Researcher: The target is the divalent-cation tolerance protein CutA from Micrococcaceae: MTQTPDAEPAPQSPRHVTVQTTADSSEAAEKLASAVVDAQLAACAQVSEIRSFYRWKGDVHHDPEWLVTFKTTASSAPEVQQMLLEQHPYEEPEIIVQPIISGSPGYLDWVSENSRGTGS

The starting binder is a nanobody, numbered sequentially along its chain: EVQLVESGGGLVQPGGSLRLSCAASGFLIFRSRMSWVRQAPGKGLEWVATIRALSGSTDYVDSVKGRFTISRDNAKKSLYLQMNSLRAEDTAVYYCAKTRRRFGEFYSRGQGTLVTVSS

This is the structural model for those sequences.
Amino acid sequence: MTQTPDAEPAPQSPRHVTVQTTADSSEAAEKLASAVVDAQLAACAQVSEIRSFYRWKGDVHHDPEWLVTFKTTASSAPEVQQMLLEQHPYEEPEIIVQPIISGSPGYLDWVSENSRGTGS
Amino acid sequence: EVQLVESGGGLVQPGGSLRLSCAASGFLIFRSRMSWVRQAPGKGLEWVATIRALSGSTDYVDSVKGRFTISRDNAKKSLYLQMNSLRAEDTAVYYCAKTRRRFGEFYSRGQGTLVTVSS
Repeated sequence: MTQTPDAEPAPQSPRHVTVQTTADSSEAAEKLASAVVDAQLAACAQVSEIRSFYRWKGDVHHDPEWLVTFKTTASSAPEVQQMLLEQHPYEEPEIIVQPIISGSPGYLDWVSENSRGTGS
Repeated sequence: EVQLVESGGGLVQPGGSLRLSCAASGFLIFRSRMSWVRQAPGKGLEWVATIRALSGSTDYVDSVKGRFTISRDNAKKSLYLQMNSLRAEDTAVYYCAKTRRRFGEFYSRGQGTLVTVSS
């Protein structure tokens, strides 16, 4: 075979992702946010106050929590997840990675430039 | 700020019972590994019992298995240790602790409550 048929490339995996976690105080959330951004593993972290509702032993409970959303790259996300696991005050923290399907090009370039880690 | 306040200690005869309580504030007890640890006079800290986040699975030091029960009430933000069939060697200051996965490490602990088991 000298040439393949005209196959279209497979869709690319997202280059940019968010990583989300929650914490039970604003101080804890800000500490996680600072640690990840200071390590240059995410370009920014956004902290939001939320109300969490969950079922436990037959009852619905609710508590205030703080959501932290990191903007980073798919390549840095594993290190963000590892740092969150190591530093999180919860025993079983919520750590979720979500694709960024699209975004402002200048913003996404900035995310890439600031999500490279220090390597140390 | 994380605060843990123990209560319920006192003087009890061997074979008796006490229920220790720990009021927690500044964090979600449901999301935390919580433990009771104790310190007998002149001794180091000894881990007594742990209750895990979410599922609430429990584990105990062998010397208290079958006699002590750790529990929590998420709505009341409280941790408990029911101590039955108490023995003189259970005499100690008991601490409620928010603990790390690794043995012997704490995020926080309270001031302690004294349990004295004596005739």

Modeller: Every structure and outcome here is a computed prediction, not a laboratory measurement.

Researcher: The first candidate is G26H+R31L+L54R+Y107F. Binder R31 pairs with target E65 and contacts Y90 and E91. Binder L54 meets target W56 and E92, binder Y107 meets target H88 and P89, and G26 has no steady partner. Which way does affinity move?

Modeller: Sharply downward in the prediction, with no reliable bound arrangement. Losing the R31 charge pair may contribute, but the swaps cannot be judged separately. The starting design remains the parent, the one each candidate is built on and compared with.

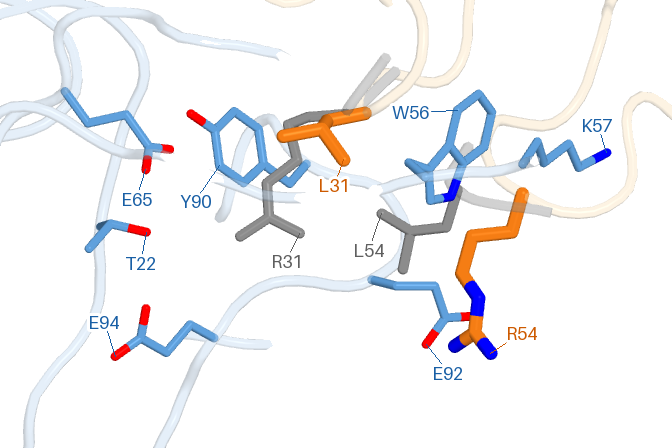
Binder swaps R31L+L54R near target W56, E65, Y90 and E92, with old side chains gray, new ones orange and target residues blue. Here and below, any dashes link polar atoms that lie close in one sampled model; a bond that most other predictions lack is treated as absent in the text.

Researcher: Binder S57, in CDR2, makes no lasting target contact. True or false: S57K costs some binding.

Modeller: False; predicted binding is retained. Lysine finds no partner either, and although binder L54 loses its backbone hydrogen bond to target W56, little changes overall. The parent stays.

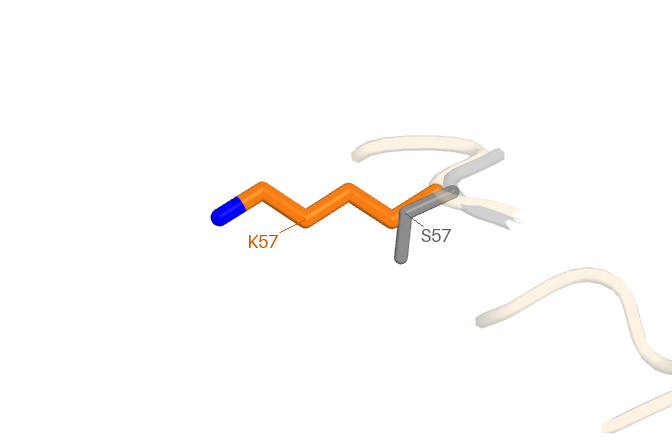
Binder swap S57K, with no target residue near enough to show.

Researcher: Binder R101, in CDR3, hydrogen-bonds to the backbone of target E91 and pairs with E92. How does R101N affect the bound state?

Modeller: The modelled bound state is essentially unaltered, so the parent stands. Asparagine gives up those contacts, and the binder's L54 backbone bond also goes, suggesting this arginine is dispensable.

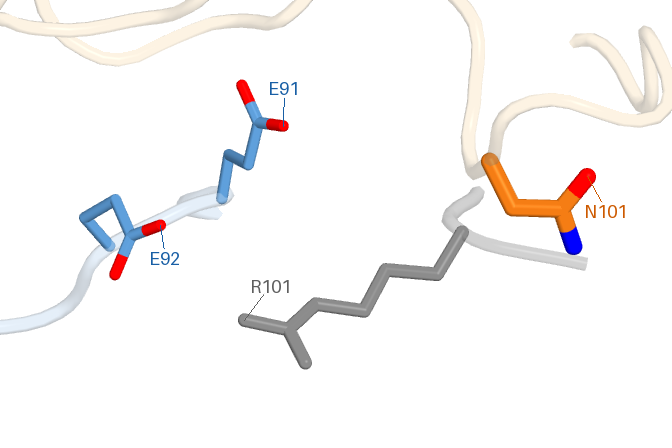
Binder swap R101N beside target E91 and E92.

Researcher: Binder F30, in CDR1, rests against target Y54 and W56. Evaluate the effect of F30L on affinity.

Modeller: Predicted affinity increases, and this becomes the parent. Leucine touches the same rings, while binder framework residue N74 gains packing and a hydrogen bond with target H61. The smaller side chain may let the neighbouring surfaces settle closer.

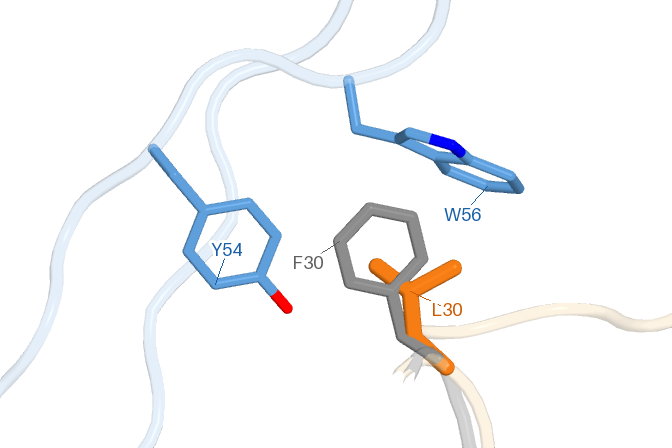
Binder swap F30L beside target Y54 and W56.

Researcher: Binder R100, in CDR3, has no steady target partner. Where does affinity go with R100K?

Modeller: Nowhere much, as computed. Lysine keeps the charge and likewise stays unengaged, so the parent is kept.

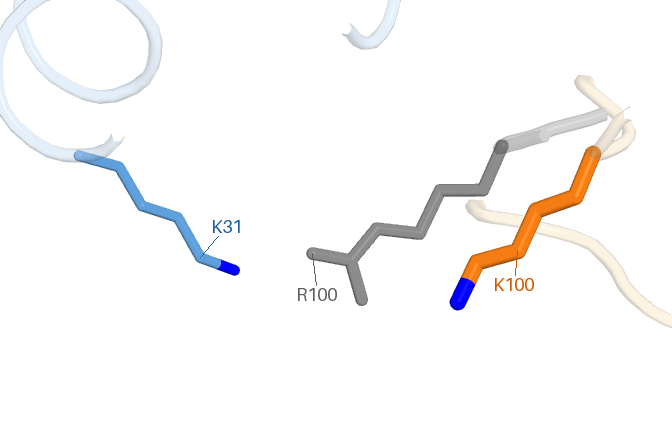
Binder swap R100K with target K31.

Researcher: Binder L28, in CDR1, nestles against target D24, D63 and E65, with a backbone hydrogen bond to D24. True or false: L28F costs binding.

Modeller: True, much of the predicted binding is lost, and the swap is dropped. No dependable pose emerges. Both residues are hydrophobic, so the rigid, larger ring may simply fit poorly.

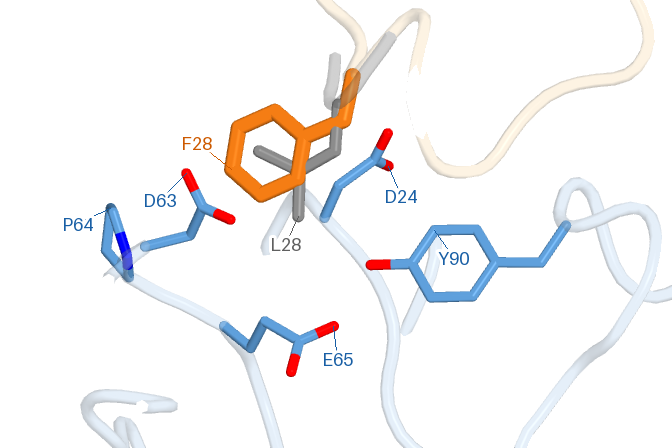
Binder swap L28F among target D24, D63 and E65.

Researcher: Binder A53, in CDR2, touches target E91 and hydrogen-bonds to it through the backbone. What does A53H do to the bound state?

Modeller: It is predicted to be destabilised, so alanine stays. Histidine keeps those contacts and reaches target E92, while binder L30 and S55 gain contacts with target H61 and K57, respectively. However, binder R52 loses a salt bridge to target E92. Extra bulk may disturb the charge pairing nearby.

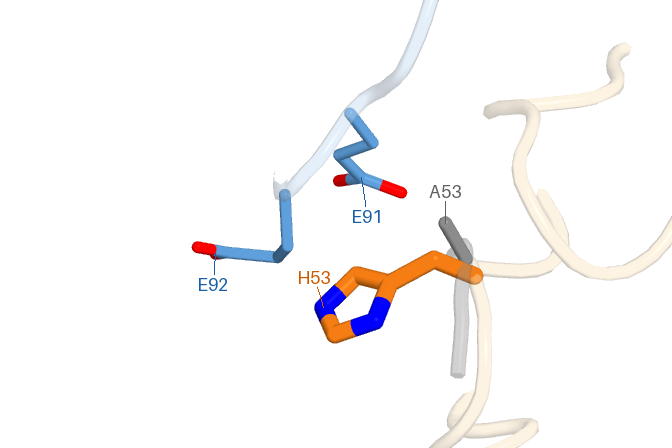
Binder swap A53H beside target E91 and E92.

Researcher: Evaluate A53K, which replaces that same alanine against target E91.

Modeller: Predicted affinity decreases steeply, with no trustworthy pose, and the parent stands. A positive charge might seem suited to glutamates, but both this and histidine suggest there is little room here.

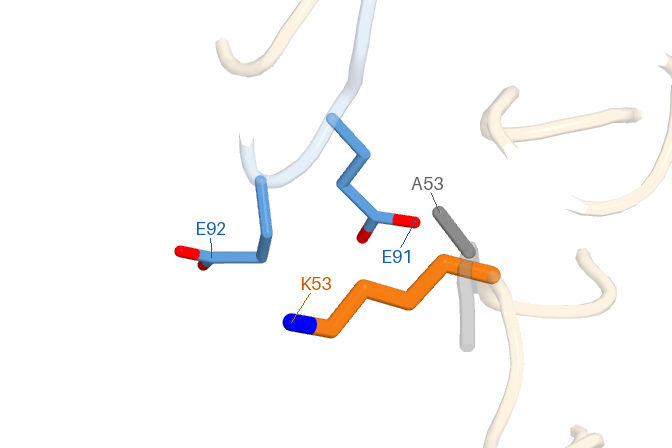
Binder swap A53K beside target E91 and E92.

Researcher: In the parent, CDR2 residue L54 hydrogen-bonds through its backbone to target W56. Which way does L54I move affinity?

Modeller: Predicted affinity stays put, as does the parent. Isoleucine keeps the bond, plausibly because a backbone interaction depends little on side-chain branching.

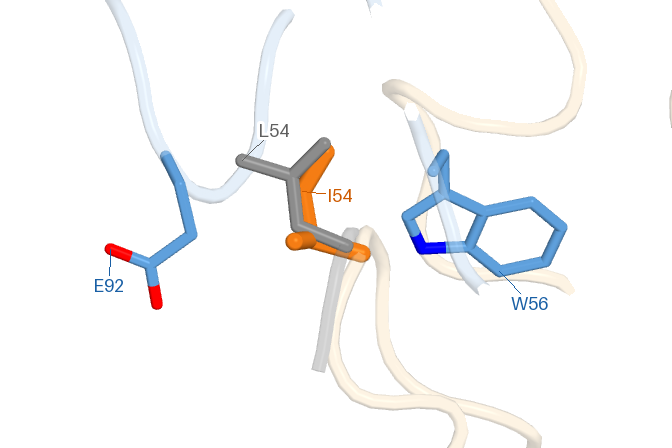
Binder swap L54I near target W56 and E92.

Researcher: Binder S32, in CDR1, only grazes target E91. True or false: S32Y costs binding.

Modeller: False; it gains predicted binding and joins F30L in the parent. Tyrosine hydrogen-bonds to target D24 and lies against D24, P89 and Y90. It probably fills space that serine leaves empty, with a ring for packing and a hydroxyl for the carboxylate.

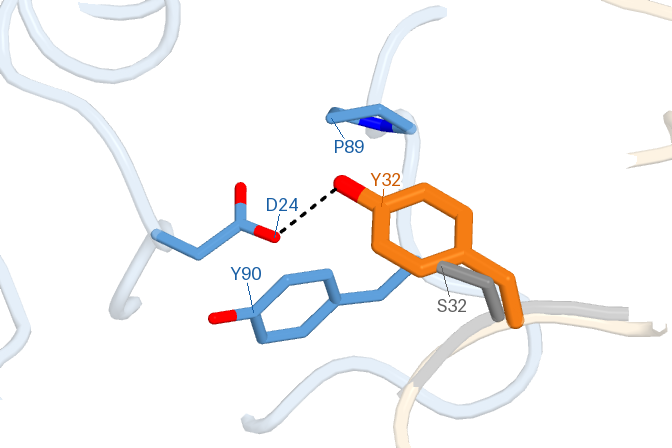
Binder swap S32Y with target D24, P89 and Y90.

Researcher: Binder F27, in CDR1, just brushes target D24. How would you characterise the impact of F27R?

Modeller: The modelled bound state is destabilised, and the swap is discarded. Arginine forms a salt bridge with target D24 and touches S25. Other contacts shift: binder L30 trades target Y54 for H61, and binder R31 and L54 gain packing against target W56. Hydrogen bonds from binder L54 to target W56 and binder N74 to target Y54 disappear, which may outweigh the gains.

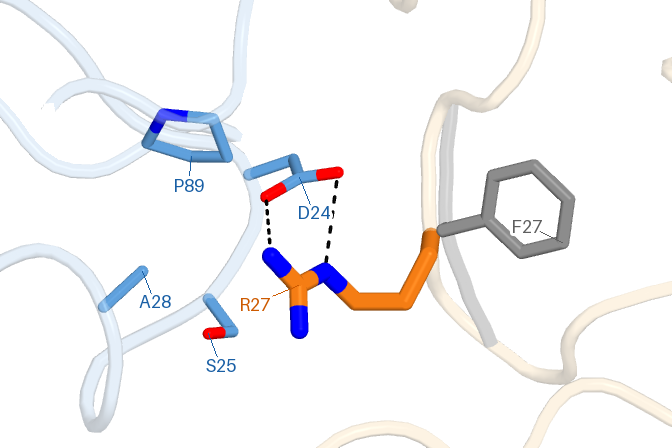
Binder swap F27R near target D24 and S25.

Researcher: Binder R31, in CDR1, pairs with target E65, lies against Y90 and shares a backbone hydrogen bond with E91. Evaluate R31G.

Modeller: Computed affinity decreases greatly, so arginine stays. Only the backbone bond survives. The long, charged side chain appears important, and glycine may also loosen the loop.

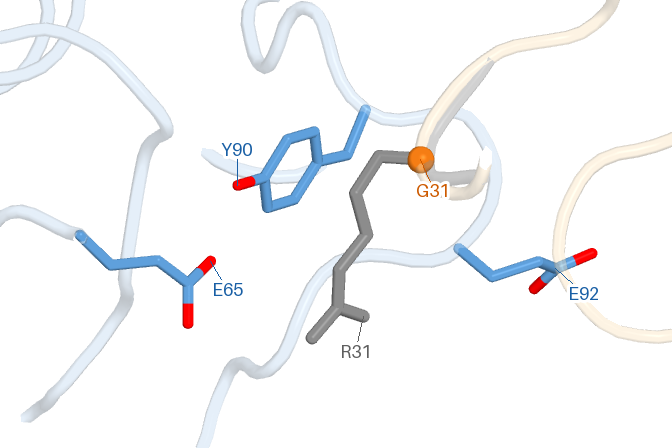
Binder swap R31G with target E65, Y90 and E92.

Researcher: Returning to binder F27 and its faint contact with target D24, which direction does affinity take with F27Y?

Modeller: Downward in the prediction, leaving the parent unchanged. Tyrosine still scarcely reaches target D24, and binder R31 loses its salt bridge to target E65. Both replacements of F27 disturb other contacts, so phenylalanine may help shape CDR1.

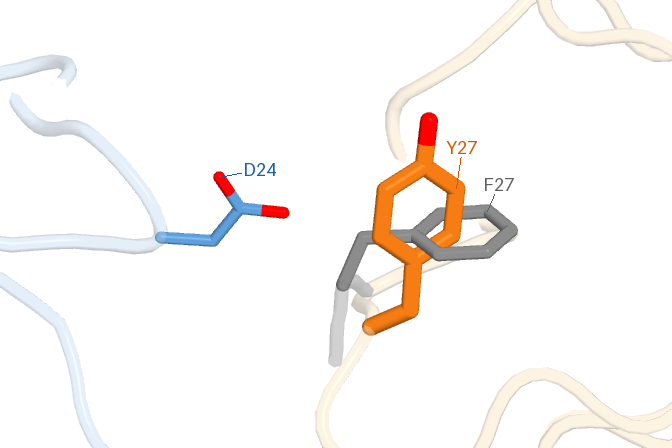
Binder swap F27Y near target D24.

Researcher: Binder Y107, in CDR3, now only skims target H88 and P89. True or false: Y107F costs binding.

Modeller: False; modelled binding is retained, and the parent stays. Phenylalanine has no steady contact, suggesting the hydroxyl matters little. Binder R102 and F103 pick up target L85 and E86, respectively, without evident benefit.

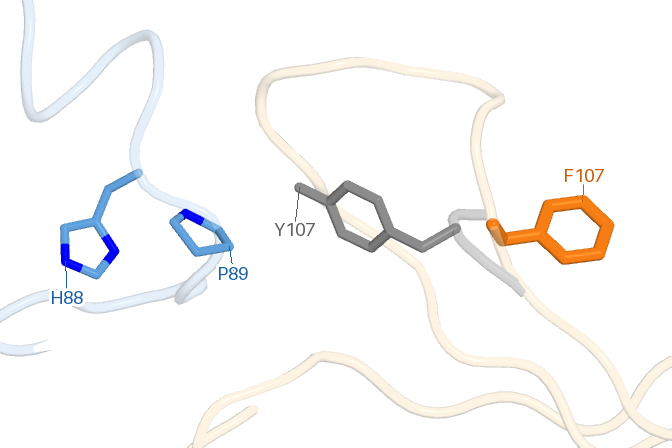
Binder swap Y107F near target H88 and P89.

Researcher: In this parent, binder R101 hardly reaches target E91. How does R101K affect the bound state?

Modeller: It is predicted to be about the same, so the swap is not kept. Lysine hydrogen-bonds to the backbones of target L85 and H88 and leans on E91. The contacts do not explain why this brings no gain.

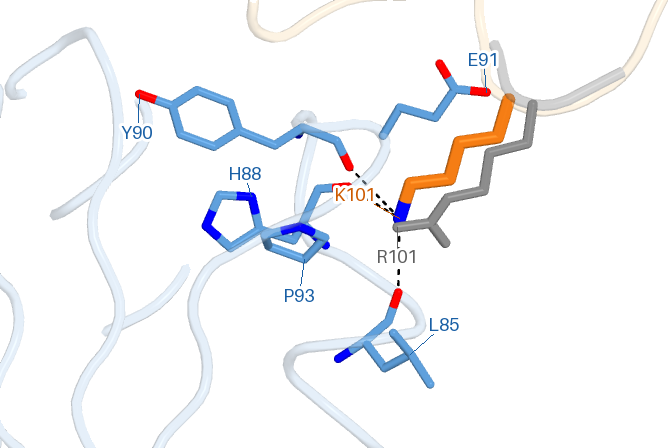
Binder swap R101K with target L85, H88 and E91.

Researcher: Evaluate G56D+R101G+R102K+Y107D. Binder G56 in CDR2 and R102 in CDR3 lack steady partners. Binder R101 grazes target E91, and binder Y107 grazes target H88 and P89.

Modeller: Predicted affinity increases, and all four swaps enter the parent. Binder D56 rests against target W56 and K57, forming a salt bridge with the lysine, while binder K102 pairs with target E92. Binder G101 bonds backbone to backbone with target P89, and binder D107 stays unengaged. Binder R100 now touches target P89 and hydrogen-bonds to the Q87 backbone. Matched charges and a closer CDR3 may both help, but no single swap can take the credit.

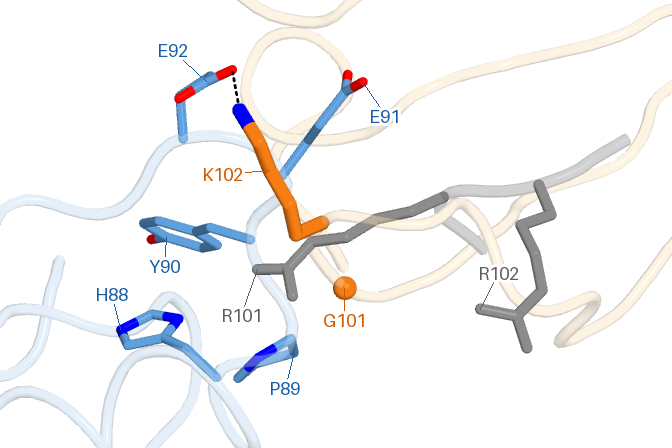
Binder swaps R101G+R102K near target P89, E91 and E92, with the old binder overlaid on the new pose.

Researcher: Binder R52, in CDR2, lies against target E91 and forms a salt bridge with it. Which way does R52N move affinity?

Modeller: Downward, as modelled, so arginine is kept. Asparagine makes only glancing contact with target E91, and binder D56 loses its hold on target W56 and K57. The arginine probably supplies charge pairing and helps position its loop.

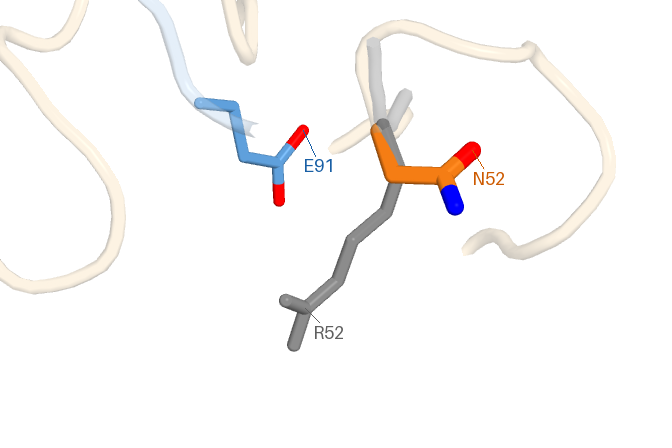
Binder swap R52N beside target E91.

Researcher: Consider Y32F+R33M+L54F+D56A. Binder Y32 hydrogen-bonds to target D24 and touches P89 and Y90, and binder R33, in CDR1, pairs with target E91. Binder L54 bonds to target W56, while binder D56 meets target W56 and K57. True or false: this costs binding.

Modeller: True, the predicted loss is large, and the parent stands. Binder F32 and M33 keep their packing and F54 its backbone bond, but the hydrogen bond from position 32, the salt bridge from 33 and all contacts from 56 vanish. Binder R31 gains target Y54 and D63 without rescuing the candidate. Packing probably cannot replace those polar interactions, though the individual effects are unresolved.

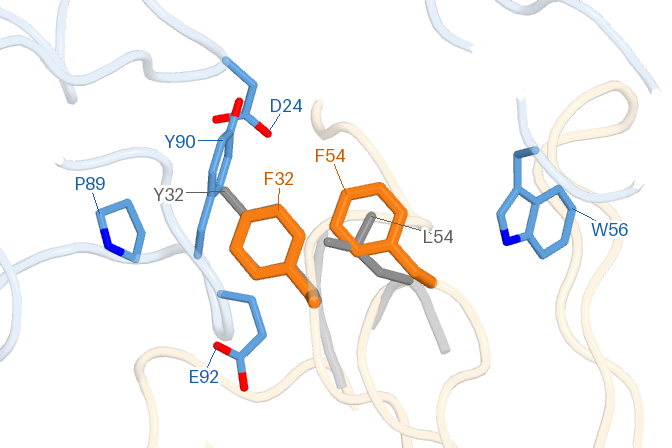
Binder swaps Y32F+L54F with target D24, W56, P89 and Y90.

Researcher: Binder L28 still sits against target D24, D63 and E65. What does L28G do to the bound state?

Modeller: The computed bound state is strongly destabilised, so leucine stays. Glycine keeps just a trace of contact with target D24, and binder R100 and G101 lose their contacts with target Q87 and P89. Since phenylalanine also fares badly, leucine's size and shape seem to help seat the binder.

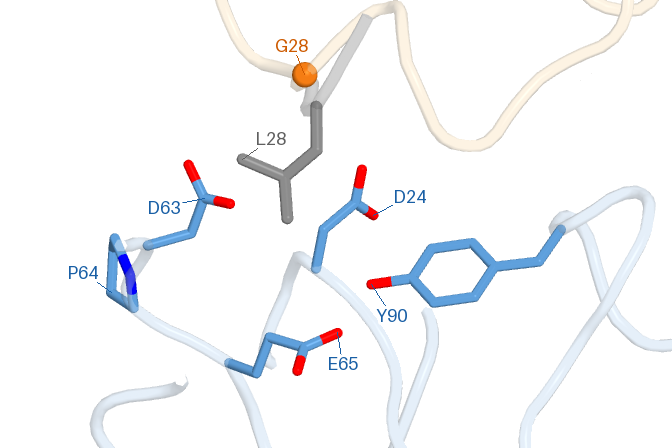
Binder swap L28G among target D24, D63 and E65.

Researcher: Which design is best overall?

Modeller: The one carrying F30L+S32Y+G56D+R101G+R102K+Y107D, which is predicted to bind far better than the start, with a confidently modelled interface: EVQLVESGGGLVQPGGSLRLSCAASGFLILRYRMSWVRQAPGKGLEWVATIRALSDSTDYVDSVKGRFTISRDNAKKSLYLQMNSLRAEDTAVYYCAKTRGKFGEFDSRGQGTLVTVSS

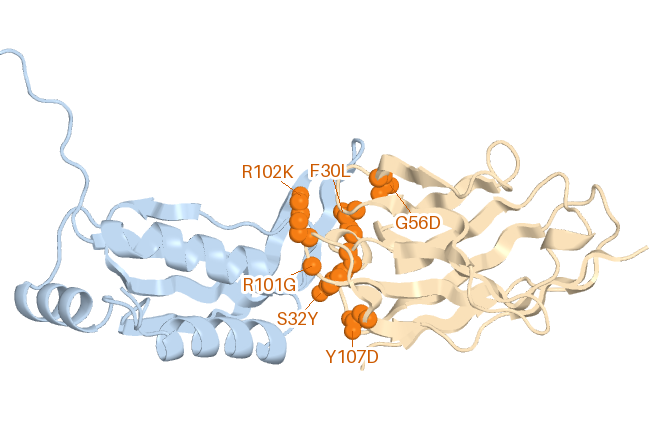
The whole final complex, with the target pale blue, the binder pale orange and side chains that differ from the start as orange spheres.

Researcher: What does this target want from a binder?

Modeller: In CDR1, the predictions favor leucine at 28 against target D24, D63 and E65, leucine at 30 against target Y54 and W56, and tyrosine at 32 spanning target D24, P89 and Y90. They also favor arginine at 31 against target Y90, although its salt bridge to E65 is absent from the final model.

Around the acidic target loop, they favor positive side chains, with binder R33 and R52 at target E91 and binder K102 at target E92. Binder D56 complements target K57, and binder G101 meets the target's P89 backbone. Of these, only R52 has support from a single swap. The framework also takes part, through binder N74 at target Y54, W56 and H61 and binder K77 at target D63.

The predictions argue against bulky residues at binder position 53, glycine or phenylalanine at 28, arginine or tyrosine at 27, and stripping away the arginines at 31 and 52. Added contacts or charges look useful only when the surrounding fit survives.